# Mutating a nanobody against a Toprim domain-containing protein

The target is a Toprim domain-containing protein from Bacilli: MKVIVVEGKSDKLRIAPLIAEPVTILCTNGTVSATRLEELLQPYEGQDMIILVDADSSGDKLRKLVKREFPEANHFYIDRRYKEVATTPLRILKDVLITANIQVNKLLIEG

The starting nanobody, numbered sequentially along its chain, is: QVQLVESGGGLVQPGGSLRLSCAASGSISRLVVSGWYRQAPGKQRELVAHIDNYGLKDYADSVKGRFTISRDNAKNTVYLQMNSLKPEDTAVYYCNEERLKDDDNNPGAEILVISWGQGTQVTVSS

The predicted pose of the binder on its target:
């Protein structure tokens, strides 16, 4: 089962309808401590871990911690002009999820 | 566990209407999206309609303007209103739901779970 890590509830609620396979979705909720991050992610070590966080300074900080503590995690990015996953057009998010090898719903919004 | 029960299928003449219902019961967790799929004999199951947790609806091109998906959150029930039915709409119709459930082993995580109903037959024939 794949694990998708996002920053907040709004990000989770934006991507979940696009996904067409069982996944675990984990929200960091602004967590930036290595100890808290380990508590959240350690149970999923060894699974396909996909990091999809906001294209802003908080997301960049989170990615640095993840790269240090969980170097096997796979990082995927949104264009910085969108800033947040929650405000990224659904078509763009579908393309990112497809690139991350996640099955997506075929009929949900093209644009 | 969430259980889905479809009802409302049957035999109808071309141009007729049917209303399908999908009632969810059991350990109800947060709904993400509800959908209707159909499978005709010898064909692959295809998505007919989706409605997400914000009420955003999407439809297959073949049913746009004829079918309407809706949801009653108080009853945990999703509907498919099918108007102007054609023989090519003949199929077994399945509802599905995607829900988020808490991971018992990690309280900060949620699992996206997909549930399917058993199906209801719709036959459009003169």
């Amino acid at each position: 089962m794949k694990v998708i890590v996002v920053e907040g509830k709004s990000d989770k609620l934006r991507i979940a309808p696009l996904i067409a396979e069982p996944v675990t979705i984990l929200c960091t909720n602004g967590t930036v401590s290595a100890t808290r991050l380990e508590e959240l992610l350690q149970p999923y070590e060894g699974q396909d871990m996909i990091i999809l966080v906001d294209a802003d300074s908080s997301g960049d900080k989170l990615r640095k911690l993840v790269k240090r503590e969980f170097p096997e995690a796979n990082h995927f990015y949104i264009d910085r002009r969108y800033k947040e996953v929650a405000t990224t057009p659904l078509r763009i998010l579908k393309d990112v999820l497809i690139t991350a090898n996640i099955q997506v719903n075929k009929l949900l919004i093209e644009g | 566990q969430v259980q889905l029960v479809e009802s409302g299928g049957g035999l109808v003449q071309p141009g007729g209407s049917l209303r399908l219902s999908c009632a969810a019961s059991g350990s109800i967790s947060r709904l993400v999206v509800s959908g209707w799929y159909r499978q005709a004999p010898g064909k692959q199951r295809e998505l007919v309609a989706h409605i997400d947790n914000y009420g955003l609806k999407d439809y297959a091109d073949s049913v746009k303007g004829r079918f309407t998906i809706s949801r009653d959150n108080a009853k945990n029930t999703v509907y498919l209103q099918m108007n102007s039915l054609k023989p090519e709409d003949t199929a077994v119709y399945y509802c599905n739901e995607e829900r988020l459930k808490d991971d018992d082993n990690n309280p900060g995580a949620e699992i996206l779970v997909i549930s399917w109903g058993q199906g209801t037959q719709v036959t459009v024939s003169s």

Every structure and binding outcome here is computed, and none has been measured.

## 1. Y59M, L112I and I114L

In the binder's CDR3, Leu112 rests against target Ile19 and Val23 and shares a backbone hydrogen bond with Val23, while Ile114 lies against target Ala20 and Glu21. Tyr59, in CDR2, has no lasting contact.

The predicted binding call for this trio is a loss. The variant has no reliable pose. Leucine and isoleucine differ only in branching, so shape may matter here, although Y59M could also be responsible.

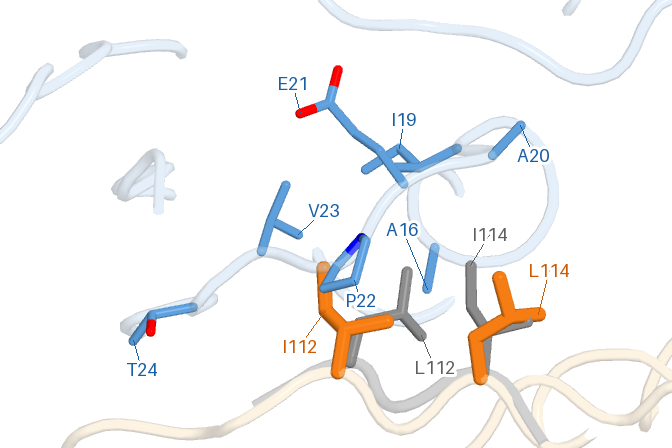
L112I and I114L are overlaid on the parent's pose near target Ile19, Ala20, Glu21 and Val23, with old side chains gray, new ones orange and target residues blue. Throughout, dashed lines are the polar contacts of just the one model drawn; the discussion ignores those that don't recur across predictions.

## 2. D52G, Y54W and D103N

In CDR2, Asp52 makes no steady contact and Tyr54 grazes target Leu13. CDR3's Asp103 hydrogen-bonds to target Tyr44.

By the model's reckoning, this variant is a much weaker binder than the parent sequence. Its placement is uncertain. Asparagine may accept the tyrosine's hydrogen bond less well than aspartate, but the CDR2 mutations are also suspects.

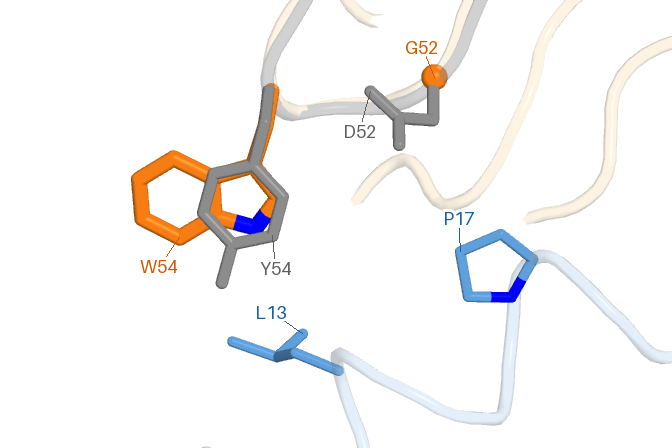
Y54W and D52G are overlaid on the parent's pose beside target Leu13 and Pro17.

## 3. E98L and I114V

Glu98, in CDR3, brushes target Ala16, Ile19, Ala20 and Asn105. Ile114 covers target Ala20 and Glu21.

Against the target, this variant is predicted to perform far worse than the parent sequence. No dependable pose emerges. Valine may be too short to fill isoleucine's place, though its effect cannot be separated from that of E98L.

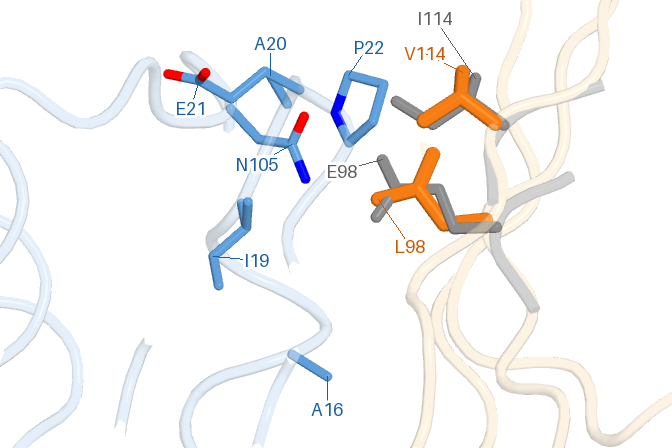
E98L and I114V are shown with target Ala16, Ile19, Ala20, Glu21 and Asn105.

## 4. I114Y

Here Ile114 alone changes, putting an aromatic residue at the contact with target Ala20 and Glu21.

The computed binding call for I114Y is a large loss. The complex cannot be modelled with confidence. This target loop probably suits a compact aliphatic side chain better than a long, flat ring.

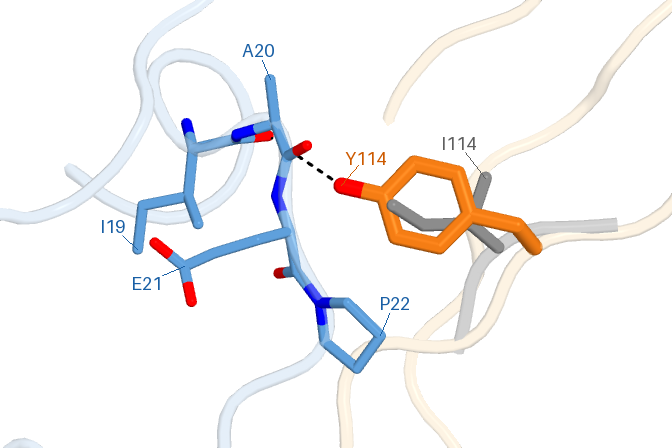
I114Y is shown against target Ile19 through Pro22.

## 5. D58M

CDR2's Asp58 lies against target Leu107 and Leu108 and hydrogen-bonds to the Leu108 backbone.

As modelled, the D58M variant is a weaker binder than the parent sequence. It finds no convincing pose. Even beside hydrophobic neighbours, methionine may be too long for the space, and it cannot replace the hydrogen bond.

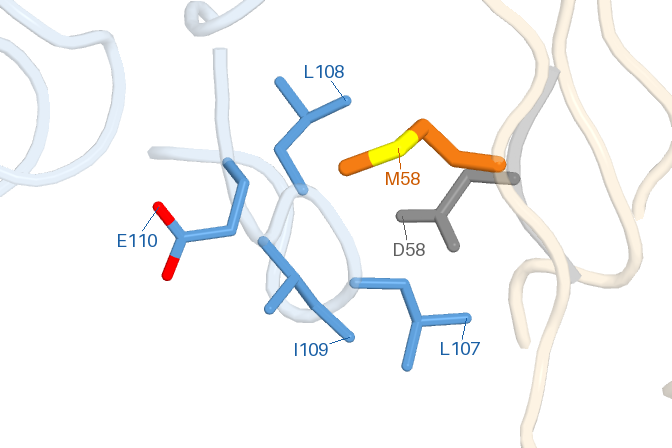
D58M is shown beside target Leu107, Leu108 and Ile109.

## 6. I114D

A short, acidic side chain replaces Ile114 where it meets target Ala20 and Glu21.

The I114D variant is expected to perform far worse than the parent sequence. Its binding mode is unresolved. Aspartate gives up nonpolar surface and may repel Glu21. Taken together, the substitutions at 114 suggest that both shape and hydrophobicity count.

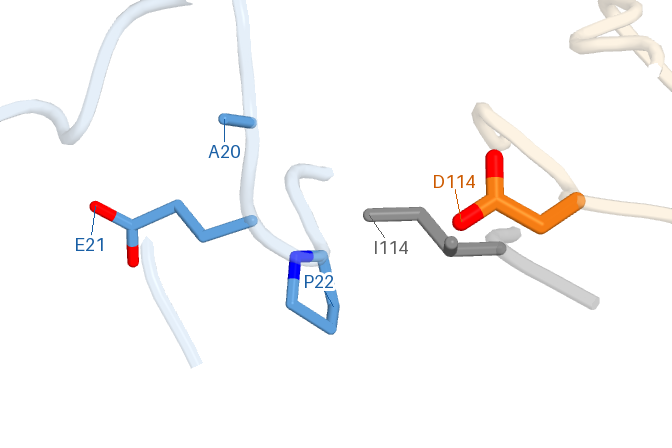
I114D is shown with target Ala20, Glu21 and Pro22.

## 7. N105G

The binder's own Asn105, in CDR3, has no consistent contact with the target.

The predicted binding call for N105G is a gain, and this variant becomes the parent sequence. Gly105 makes no steady contact either, but nearby Gly108 gains a backbone hydrogen bond with target Cys27. Glycine allows unusual backbone angles, which may let the loop settle along the target's strand.

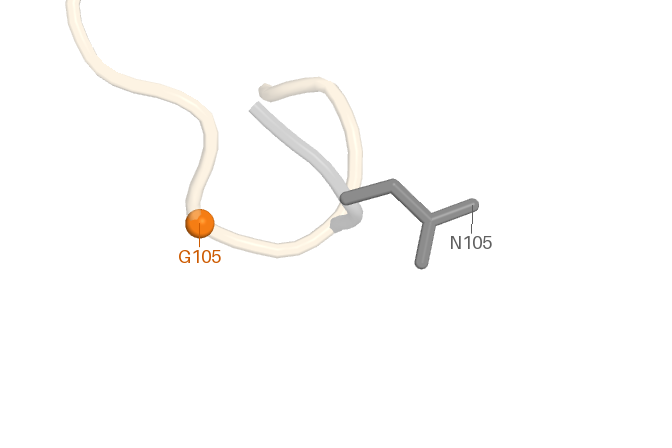
N105G is shown with the old binder overlaid on the new pose and no target residue close enough to draw.

## 8. D58G and P107L

In the current parent, Asp58 touches target Leu108 and Ile109 and hydrogen-bonds to their backbones. CDR3's Pro107 skims target Leu40.

By the model's reckoning, this variant is about as good a binder as the parent sequence, which is kept. Gly58 only grazes target Leu107 and Ile109, and the binder's Leu107 brushes target Cys27 and Leu40. Binder Glu98 also loses a hydrogen bond to target Asn105. The lost bonds appear dispensable, unless P107L compensates for them.

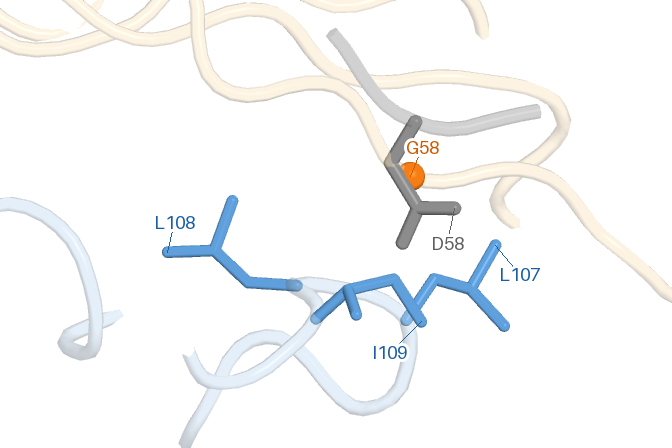
D58G is shown beside target Leu107, Leu108 and Ile109.

## 9. G108N

This mutation adds a side chain to Gly108, whose backbone pairs with target Cys27.

The G108N variant is predicted to perform far worse than the parent sequence. No trustworthy pose is found. Backbone pairing requires a close approach, and asparagine may crowd the target or bend the loop away.

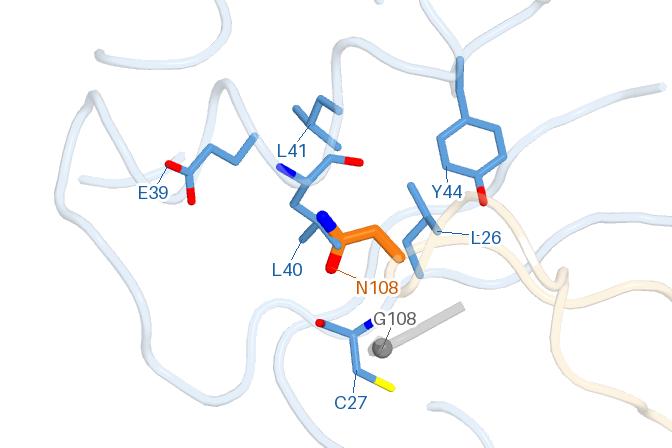
G108N is overlaid on the parent's pose near target Leu26, Cys27, Leu40 and Tyr44.

## 10. V33D and D103L

CDR1's Val33 lightly touches target Pro17, and Asp103 supplies its hydrogen bond to target Tyr44.

The computed binding call for this pair is a large loss. The variant cannot be placed reliably. Leucine's side chain cannot hydrogen-bond, and aspartate brings charge near a nonpolar proline, so either could be costly.

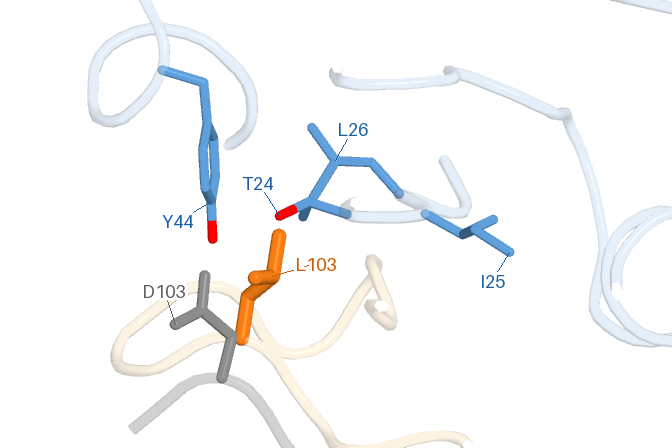
D103L is overlaid on the parent's pose near target Tyr44 and Thr24 through Leu26.

## 11. L100E and P107A

Within CDR3, Leu100 leans on target Lys12, while Pro107 just reaches target Leu40.

In the prediction, this variant is a much weaker binder than the parent sequence. Its pose is undetermined. An acid beside lysine looks attractive, but leucine may serve better by covering the lysine's hydrocarbon stem. Losing proline's rigidity could also contribute.

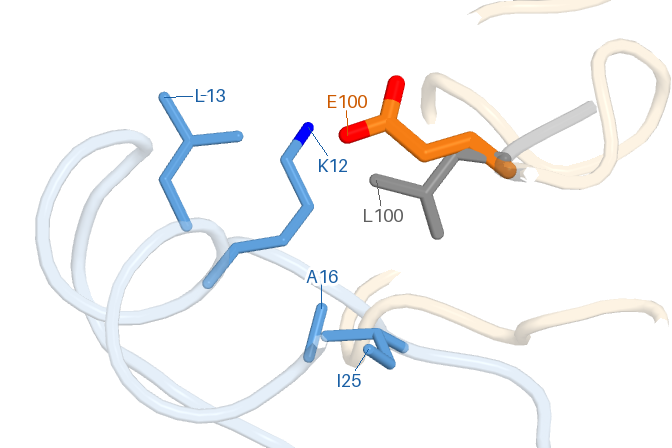
L100E is overlaid on the parent's pose near target Lys12, Leu13, Ala16 and Ile25.

## 12. L100R

Leu100 now changes alone, bringing a positive charge to the contact with target Lys12.

Against the target, the L100R variant is expected to perform far worse than the parent sequence. It has no well-defined pose. Arginine may repel the lysine, but the simpler inference, which also fits L100E, is that this position needs a nonpolar side chain.

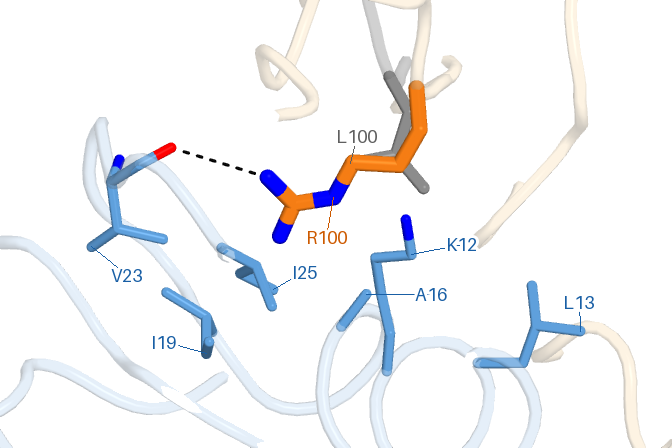
L100R is shown with target Lys12, Ala16, Ile19 and Ile25.

## 13. N53L and Y54F

These mutations make CDR2 less polar. Asn53 has no stable contact, and Tyr54 only glances off target Leu13.

The predicted binding call for the pair is a large gain, and both enter the parent sequence. Leu53 nestles against target Leu13 and Pro17, and Phe54 also presses on Leu13. Elsewhere, binder His50 gains contact with target Leu108, and Glu98 loses its hydrogen bond to target Asn105. Burying a hydrophobic patch on the target's helix is the likely benefit, though each mutation's share is unknown.

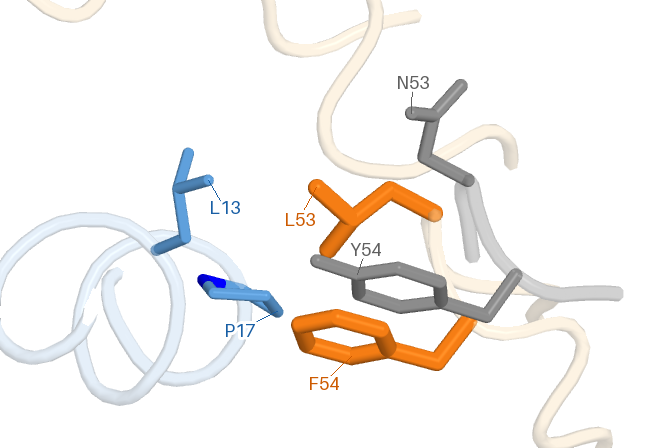
N53L and Y54F are shown against target Leu13 and Pro17.

## 14. G108V and A109D

Gly108 holds the backbone bond to target Cys27. Its neighbour Ala109 lightly touches target Thr24, Ile25, Leu26 and Tyr44.

By the model's reckoning, this variant is a far weaker binder than the parent sequence. No credible pose results. Branched valine may obstruct the backbone pairing, and aspartate may fit poorly against a largely nonpolar surface.

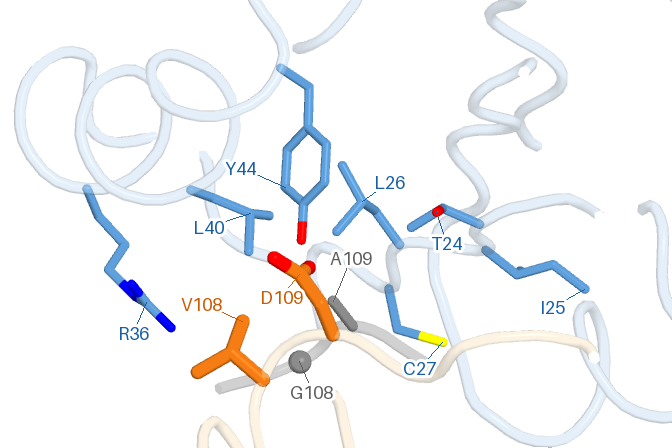
G108V and A109D are overlaid on the parent's pose near target Thr24 through Cys27, Leu40 and Tyr44.

## 15. F54L and G108A

Phe54 sits against target Leu13, and Gly108 pairs with target Cys27.

This variant is predicted to perform worse than the parent sequence. Ala108 keeps the backbone bond, but Leu54 has no persistent contact. Losing the ring's reach to Leu13 is a plausible cause, although alanine could carry its own cost.

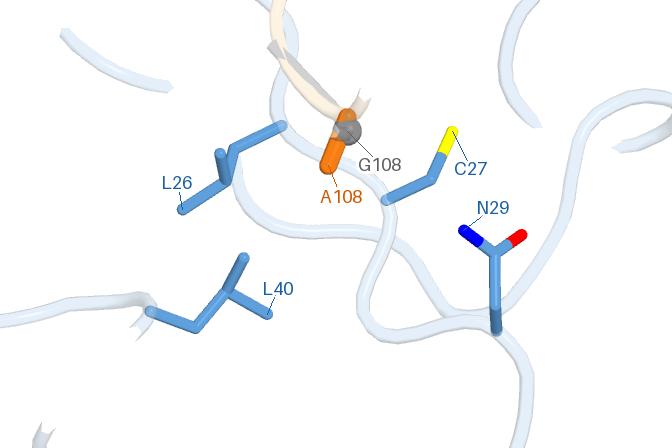
G108A is shown with target Leu26, Cys27, Asn29 and Leu40.

## 16. V32L, H50G and I111L

CDR1's Val32 contacts target Ala16 and Pro17, CDR2's His50 contacts target Asn105 and Leu108, and CDR3's Ile111 contacts target Met1.

The computed binding call for this trio is a large loss. Leu32 keeps only Ala16, Gly50 makes no steady contact, and Leu111 shifts to target Thr24. Binder Leu112 picks up Ala16, but this apparently cannot offset the packing lost across all three loops.

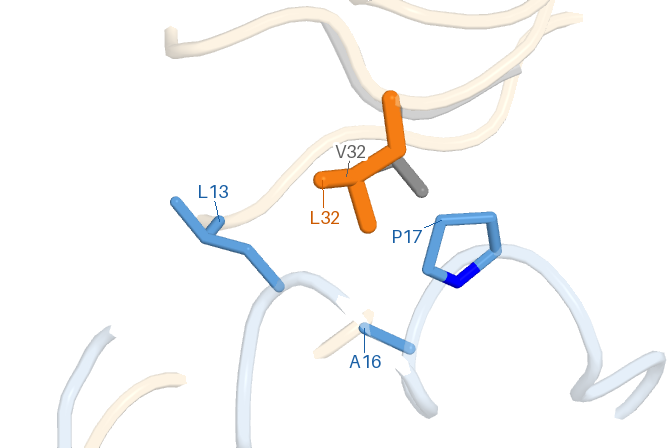
V32L is shown beside target Leu13, Ala16 and Pro17.

## 17. V33A, L53N and D58S

In this parent, Val33 has no regular contact, Leu53 covers target Leu13 and Pro17, and Asp58 meets target Leu107 and Leu108.

As modelled, this variant is a much weaker binder than the parent sequence. Neither Ala33 nor Asn53 engages steadily, and Ser58 merely grazes target Thr87. Binder His50 loses its packing against target Asn105 and Leu108, as does binder Glu110 against target Lys12. Uncovering the helix patch probably contributes, but the wider changes prevent blaming one mutation.

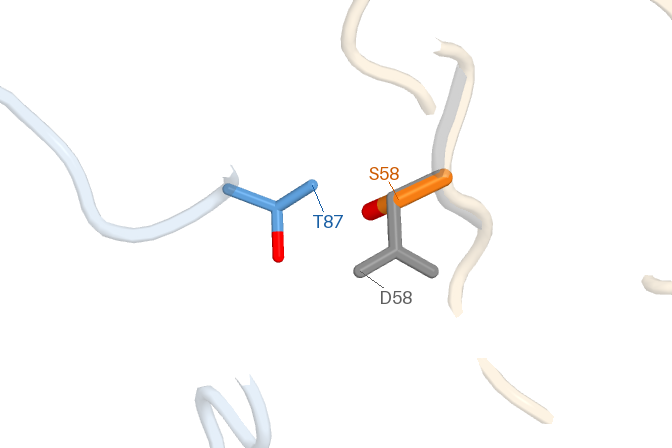
D58S is shown near target Thr87, with the old binder overlaid on the new pose.

## 18. V33A, E98S and K101E

Neither Val33 nor CDR3's Lys101 contacts the target consistently. Glu98 brushes target Ala16, Ile19, Ala20 and Asn105.

Against the target, this variant is predicted to perform better than the parent sequence, and all three mutations are carried forward. Ala33 now rests on target Pro17, while Ser98 and Glu101 make no lasting contacts. Binder His50 gains a hydrogen bond to target Asn105. However, His50 and Asp58 lose contact with target Leu108, and binder Asn106 loses a hydrogen bond to target Tyr44. Smaller side chains may permit a closer fit, but these mixed changes do not clearly explain the gain.

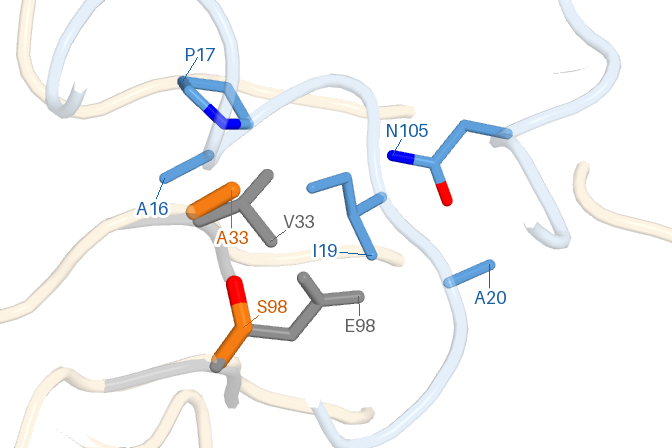
E98S and V33A are shown with target Ala16, Pro17, Ile19, Ala20 and Asn105.

## 19. L112Y

Leu112 fits against target Ile19 and Val23, with its backbone bonded to Val23.

The predicted binding call for L112Y is a large loss. Tyr112 keeps those contacts, adds target Ala16 and Glu21, and hydrogen-bonds to the Ala16 and Ile19 backbones. Binder Asn106 also bonds to the backbone of target Leu40. Yet binder Ala33 leaves target Pro17, and Ile111 leaves target Met1. The ring may wedge the partners out of alignment, so extra local contacts need not help overall.

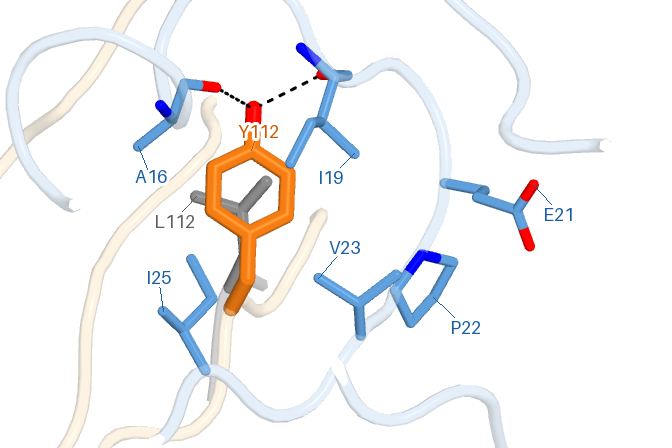
L112Y is shown with target Ala16, Ile19, Glu21 and Val23.

## What the target wants from a binder

The best design comes from trial 18 and carries V33A, N53L, Y54F, E98S, K101E and N105G. It is predicted to bind far better than the starting nanobody, with a confidently modelled interface.

Its sequence is: QVQLVESGGGLVQPGGSLRLSCAASGSISRLVASGWYRQAPGKQRELVAHIDLFGLKDYADSVKGRFTISRDNAKNTVYLQMNSLKPEDTAVYYCNESRLEDDDGNPGAEILVISWGQGTQVTVSS

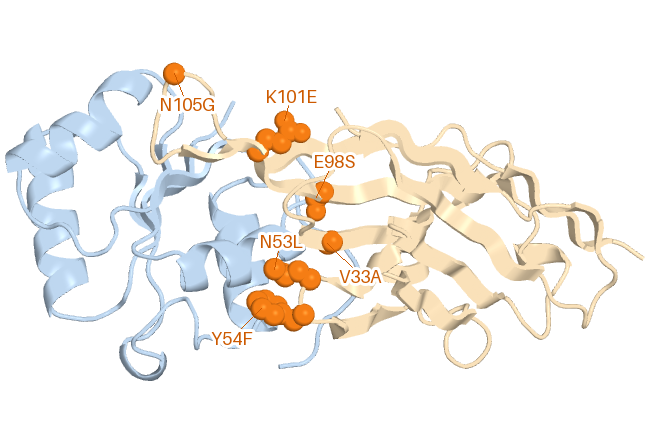
The final complex is shown with the target pale blue, the binder pale orange and side chains that differ from the start as orange spheres.

The predictions favor nonpolar cover for the target's helix at Leu13, Ala16 and Pro17, provided by binder Val32, Ala33, Leu53 and Phe54. At target Lys12, they favor nonpolar Leu100 alongside a salt bridge from binder Glu110.

They also favor a CDR3 that pairs with the target's strand, through backbone bonds from Glu110 to target Ile25 and from Leu112 to target Val23. Aliphatic side chains suit this stretch: binder Ile111 on Met1, Leu112 on Ile19 and Val23, and Ile114 on Ala20 and Glu21. Glycine is preferred at binder positions 105 and 108, although the Cys27 bond is not among the final design's steady contacts.

Binder Asp103 hydrogen-bonds to target Tyr44 and seems worth keeping, though it is never mutated alone. Binder Leu47, His50 and Asp58 meet the target's tail at Asn105 and Leu107, where position 58 appears to tolerate glycine better than methionine.

The predictions argue against charge at binder position 100, tyrosine at 112, tyrosine or aspartate at 114, and added bulk at 108.